Interviewer: What surface of the target does this antibody Fv cover?

Designer: An arginine-rich stretch of loops and part of a nearby helix on a DUF1801 domain-containing protein. All structures and binding outcomes here are computed, not measured.

Interviewer: The target sequence is: MDDEPSWREKRREAAASHAAALSHRRAAETAQARAQLAEFVEKMKAAGVEPRPLRAPVVGSGSSYRTGLTGWYLRRNRSLGVDTDANFYILGTPASLKARLFGVHVLASDPPLIIGLGARDGESLPLSQLLQHRLDEAQIQ

The starting antibody is: VH: QVQLVQSGAEVKKPGASVKVSCKASGYTFTDYEINWVRQAPGQGLEWMGEIDPEDGTTYYDEKFQGRVTMTRDTSISTAYMELSRLRSDDTAVYYCARTLGWDYYTPLYWGQGTTVTVSS VL: DIQMTQSPSFLSASVGDRVTITCRASQSIGNFLAWYQQKPEKAPKRLIYKASSLQSGVPSRFSGSGSGTEFTLTISSLQPEDFATYYCQQDYMTYPTFGQGTKLEIK

Predicted complex (target, then binder):
């Protein structure tokens, strides 16, 4: 009676439960990262660090394109940024004549808690540590 | 005390290349970007580009893209600027300069300048 | 690109005079402006950053003002050592541009 259908049902429920748990963990991590960015933006404003235009660096080039975004770079190589509403951006872009003339539209990304996790070169860094280093650099001025 | 000491004056013919060095001392070399600015005789200041000594990332002004190469050697705290296919209007004093931080990209510490003369 | 236009290009003045030099940006640059003094055969020296902040060690007779597109460097009472060329510089973009310079000469 509960032979094979019950066993298949329990497997489907376990798989769905694991997928739901993973989804909740990712959402919780994104929410935590957004809170860290919101705190960072408030600290930059309180320190009087003016936001500037964010440009998108061209991969493999010494060029950059306009994005229409205003905020702060999170890395000195300009690969990451945050706007004044604490939205997170990955700024690197491929070369494009259209983008050179008219700028590039960069969509906000979900911020991770760990920058560079799973990258081929193996270096990773907690977002909180990146943000603290950035705040420390701002105080040098 | 932050110091930037540049290589000596150079005289070049059109079509040649020049490589100017900038040795940094008094601070952690990899913590701050190095900018290159030139000044033709009787003219104003012209930004050429910058290098981040930590990872070697460069940004060049479009006017120099394809002719300029900025590098560094972190083991001797030295930045380099190489300009190729020289023309007579590349005759100038070339400065390296460091910012105080990266929230405002306004050079505070300047090298003494390197005169490059391009003549046939 | 952001064009920086200084006026005047040349200025003749006497010791004790009040002098103003104007810098205009081709688009709004907020307060991302610096002023430099350069004497012959010397590297530039930063006087003002953030449009109005006086660099440490610079005499208080120098002041900067303005925001957006119009900026002014003021020397309240000229001294003999102030005869030099002055440059404004925007750093609103990560690729800075300089004004063409203002040469301040003794009258």

Numbering runs sequentially along each chain. Antibody residues are marked heavy or light, and the rest are the target's. What does tryptophan in place of heavy Tyr59 do?

Designer: The modelled interface is about as good as that of the baseline, meaning the best design so far. Both rings rest against Pro57 and Arg78. Tryptophan also reaches Gly62 and Ser63 but gives up a hydrogen bond to the Asn77 backbone, so gain and loss may cancel. Tyrosine stays.

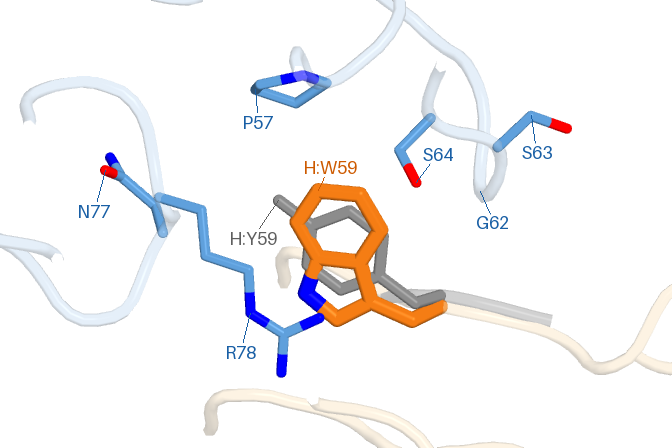
Tryptophan in place of heavy Tyr59 near Pro57, Asn77 and Arg78, with the old side chain gray, the new one orange and target residues blue. Dashes in these pictures mark polar contacts in a single prediction; a bond that most other predictions lack is treated as absent in the text.

Interviewer: And isoleucine in place of heavy Leu100, in CDR-H3?

Designer: Predicted binding holds level, so leucine remains. Either hydrophobic side chain sits against Ile140, and isoleucine's added contact with Gln141 brings no evident benefit.

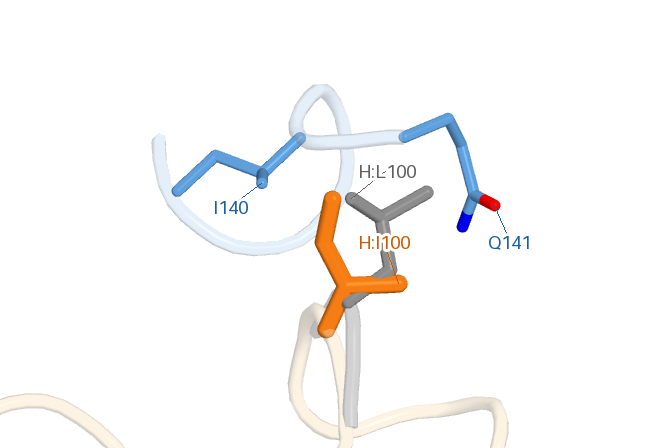
Isoleucine in place of heavy Leu100, beside Ile140 and Gln141.

Interviewer: The next step pairs glycine in place of heavy Tyr104 with tryptophan in place of light Tyr92. What happens?

Designer: This is expected to be a far weaker binder, and both are dropped. In the baseline, heavy Tyr104 only grazes the target, while light Tyr92 lies against Pro53. The variant cannot be placed reliably. Glycine might loosen CDR-H3, or tryptophan might crowd the proline.

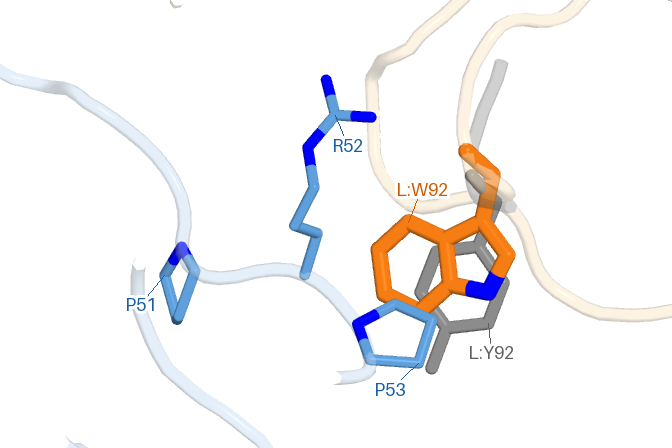
Tryptophan in place of light Tyr92, near Pro51, Arg52 and Pro53.

Interviewer: What about phenylalanine in place of heavy Tyr104?

Designer: The modelled interface is no better or worse, and the baseline stands. The ring settles against Gln141 while contacts with Asn77 and Ala138 slip elsewhere. The tyrosine hydroxyl appears dispensable.

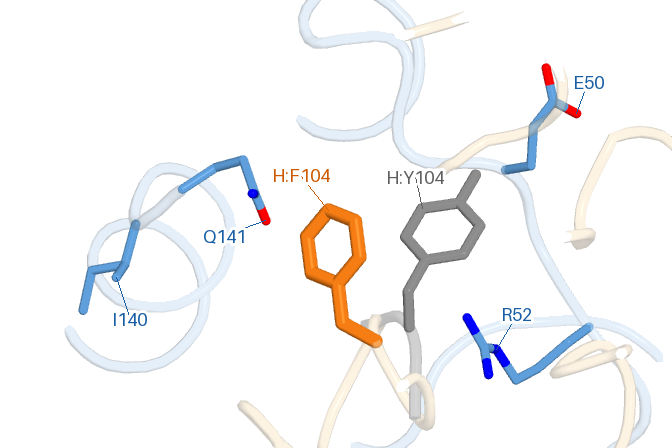
Phenylalanine in place of heavy Tyr104, near Glu50, Arg52 and Gln141.

Interviewer: And serine in place of heavy Thr30, with isoleucine in place of heavy Gly101?

Designer: Expected binding is much the same, so neither is kept. Heavy position 30 bonds to Arg76 through its backbone, which serine does too. Isoleucine adds contact with Arg76, but heavy Asp31 loses its hydrogen bond to that arginine, one of several shifts that may offset each other.

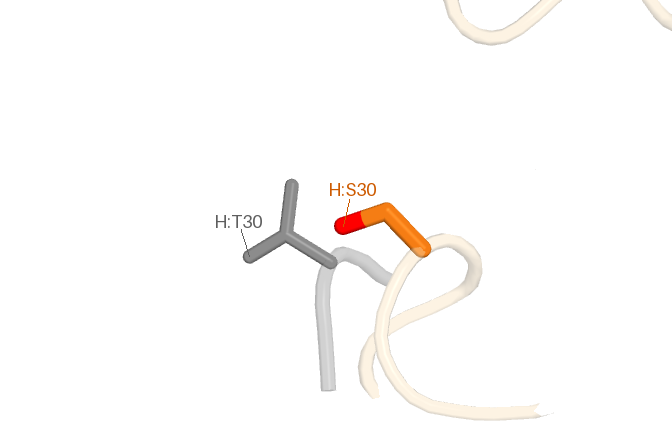
Serine in place of heavy Thr30, with no target residue close enough to draw.

Interviewer: How about glycine in place of heavy Asp55 and proline in place of heavy Asp103?

Designer: The modelled interface deteriorates, and the pair is discarded. Heavy Asp55 only brushes Asn77, whereas heavy Asp103 forms a salt bridge with Arg134 and a backbone hydrogen bond to Arg52. Proline removes the charge and constrains the backbone, a plausible cause, though the variant's binding geometry is uncertain and glycine could contribute.

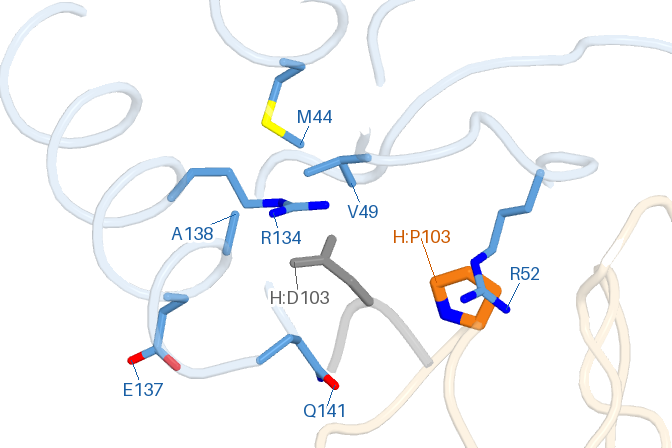
Proline in place of heavy Asp103, laid onto the earlier design's pose near Arg52, Arg134 and Ala138.

Interviewer: What does tyrosine in place of light Thr94 give?

Designer: It is expected to be a comparable binder, so threonine stays. In CDR-L3, tyrosine adds a hydrogen bond to Arg78 and reaches Arg55, but light Tyr95 loses its own Arg55 contact. One neighbour seems to take over from the other.

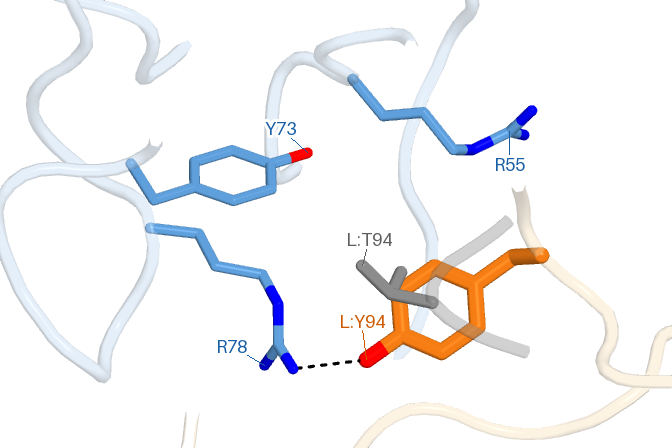
Tyrosine in place of light Thr94, near Arg55, Tyr73 and Arg78.

Interviewer: And glutamine in place of heavy Glu50?

Designer: The modelled interface holds steady, and glutamate is retained. Its salt bridge from CDR-H2 to Arg78 becomes a hydrogen bond, suggesting that a neutral polar partner suffices there.

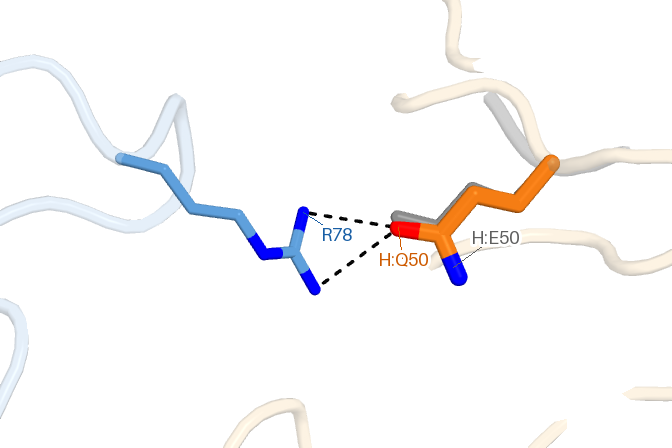
Glutamine in place of heavy Glu50, beside Arg78.

Interviewer: What follows from tryptophan in place of heavy Tyr105, plus isoleucine in place of light Phe32?

Designer: A much weaker binder is expected, so the baseline is unchanged. Both original rings lie against Arg52, and light Phe32 also covers the target's Glu50 and Pro51. Enlarging one ring and removing the other may spoil that fit, but there is no dependable model of the complex, and the two effects cannot be separated.

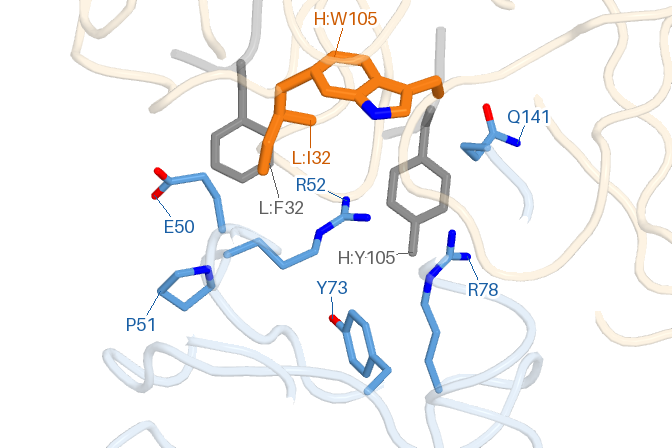
Isoleucine in place of light Phe32 and tryptophan in place of heavy Tyr105, near the target's Glu50, Pro51, Arg52 and Arg78.

Interviewer: And aspartate in place of heavy Thr30, with leucine in place of heavy Glu33?

Designer: The modelled interface improves, and this CDR-H1 pair enters the baseline. The contacts don't explain why: heavy position 30 keeps its backbone bond to Arg76, and heavy position 33 still leans on that arginine. Aspartate may add favourable charge nearby, or leucine may better suit the arginine's hydrocarbon stem. Neither can be credited alone.

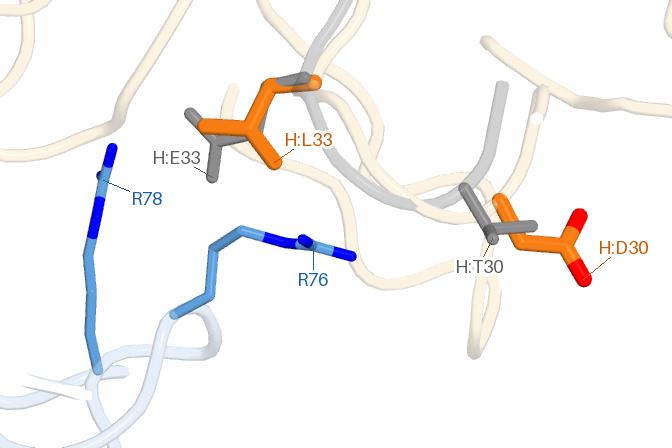
Leucine in place of heavy Glu33 and aspartate in place of heavy Thr30, with Arg76 and Arg78.

Interviewer: What about serine in place of light Asn31, in CDR-L1?

Designer: That is expected to be a stronger binder, and it becomes the baseline. The backbone hydrogen bond to the target's Glu50 survives, while asparagine's packing against it goes. Elsewhere, light Thr94 gains a hydrogen bond to Arg78. The smaller residue may let the light chain settle better.

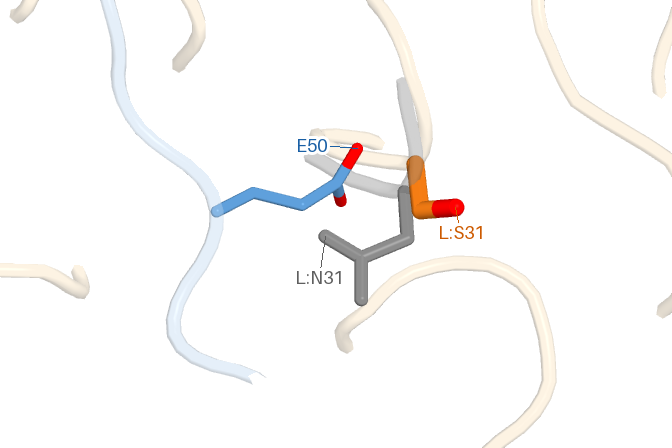
Serine in place of light Asn31, beside the target's Glu50.

Interviewer: This step puts glutamate in place of heavy Asp55 and leucine in place of light Tyr95. How does it fare?

Designer: The modelled interface deteriorates, so neither carries forward. Heavy Asp55 now hydrogen-bonds to Asn77 in the baseline, and glutamate does likewise. Leucine, however, loses the ring's contact with Arg55, and heavy Tyr59 lets go of Pro57 and Asn77. Those losses may account for the result, though either replacement could be responsible.

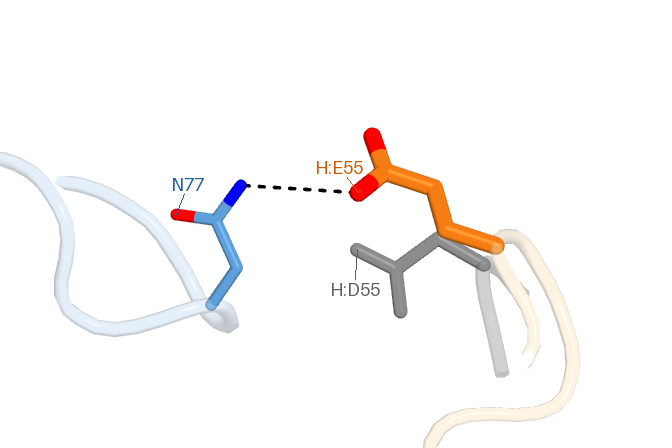
Glutamate in place of heavy Asp55, beside Asn77.

Interviewer: And histidine in place of heavy Leu100?

Designer: A stronger binder is expected, and histidine joins the baseline. It keeps the Ile140 contact and adds hydrogen bonds to Glu137 and the Ile140 backbone, while heavy Asp103 and heavy Tyr104 pick up Gln139. Since isoleucine makes little difference here, the gain probably comes from a ring that can both pack and hydrogen-bond.

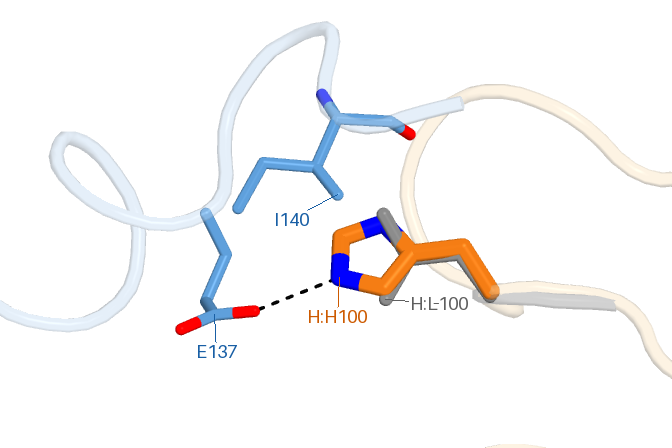
Histidine in place of heavy Leu100, beside Glu137 and Ile140.

Interviewer: What does proline in place of heavy Trp102 do?

Designer: The modelled interface deteriorates sharply, and tryptophan stays. It spans Leu74, Arg75 and Arg76 in a loop and Arg134 and Glu137 in the helix, while its backbone bonds to Arg52. The variant has no trustworthy placement, but proline is presumably too small to bridge that surface and may distort CDR-H3.

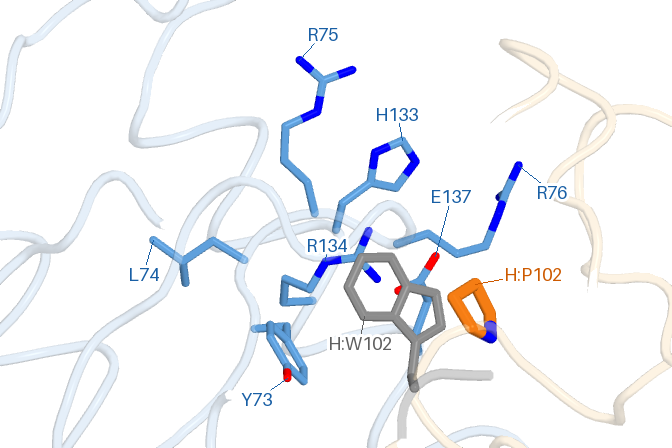
Proline in place of heavy Trp102, near Leu74, Arg75, Arg76, Arg134 and Glu137.

Interviewer: And arginine in place of heavy Tyr105?

Designer: It is expected to be a far weaker binder and is set aside. Tyrosine rests against Arg52 and Arg78, so the replacement brings a positive charge close to both, where repulsion is likely. Heavy His100 also loses its hold on Glu137.

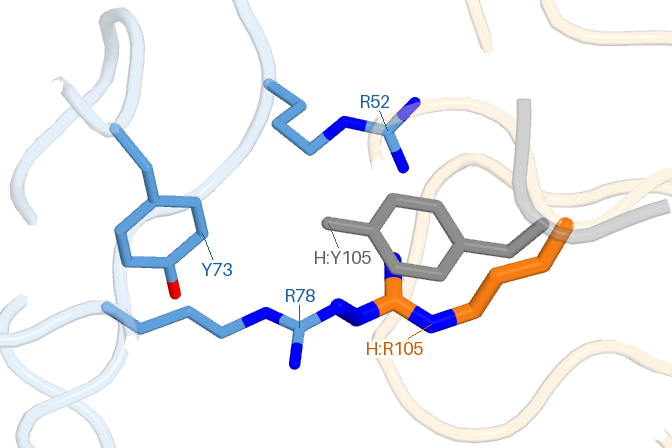
Arginine in place of heavy Tyr105, near Arg52, Tyr73 and Arg78.

Interviewer: Which design comes out best overall?

Designer: The one carrying heavy Asp30, heavy Leu33, heavy His100 and light Ser31. It is expected to be a far stronger binder than the start, and its interface is predicted with confidence.

Its sequence is: VH: QVQLVQSGAEVKKPGASVKVSCKASGYTFDDYLINWVRQAPGQGLEWMGEIDPEDGTTYYDEKFQGRVTMTRDTSISTAYMELSRLRSDDTAVYYCARTHGWDYYTPLYWGQGTTVTVSS VL: DIQMTQSPSFLSASVGDRVTITCRASQSIGSFLAWYQQKPEKAPKRLIYKASSLQSGVPSRFSGSGSGTEFTLTISSLQPEDFATYYCQQDYMTYPTFGQGTKLEIK

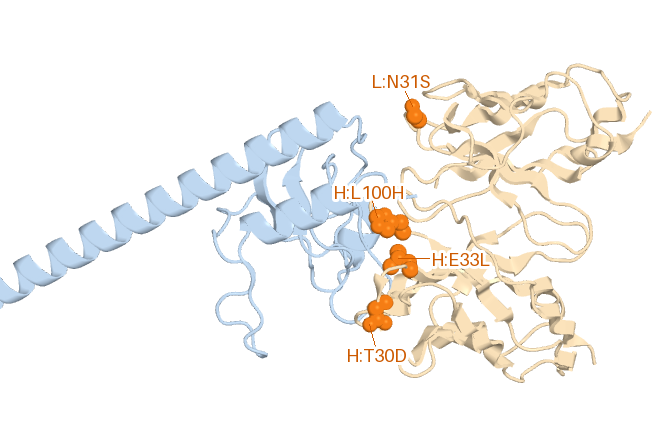
The whole final complex, with the target pale blue, the binder pale orange and side chains that differ from the start as orange spheres.

Interviewer: So what does this target want from a binder?

Designer: The predictions favor meeting its arginines with acids and aromatic rings. Heavy Asp52 and heavy Glu54 pair with Arg76, heavy Asp103 with Arg134, and light Asp91 with Arg52. Arg78 accepts glutamate or glutamine at heavy position 50. Heavy Trp102 bridges loop and helix, while heavy Tyr105, light Phe32 and light Tyr92 surround Arg52, and light Tyr95 meets Arg55.

They also favor a hydrogen-bonding ring at heavy position 100, a small serine at light position 31, and aspartate with leucine at heavy positions 30 and 33, taken together. Extra bulk at heavy position 59 or light position 94 offers no predicted gain. The clearest things to avoid are proline at heavy position 102 and positive charge at heavy position 105. The paired steps also suggest caution about disturbing heavy Asp103 or the rings around Arg52 and Arg55.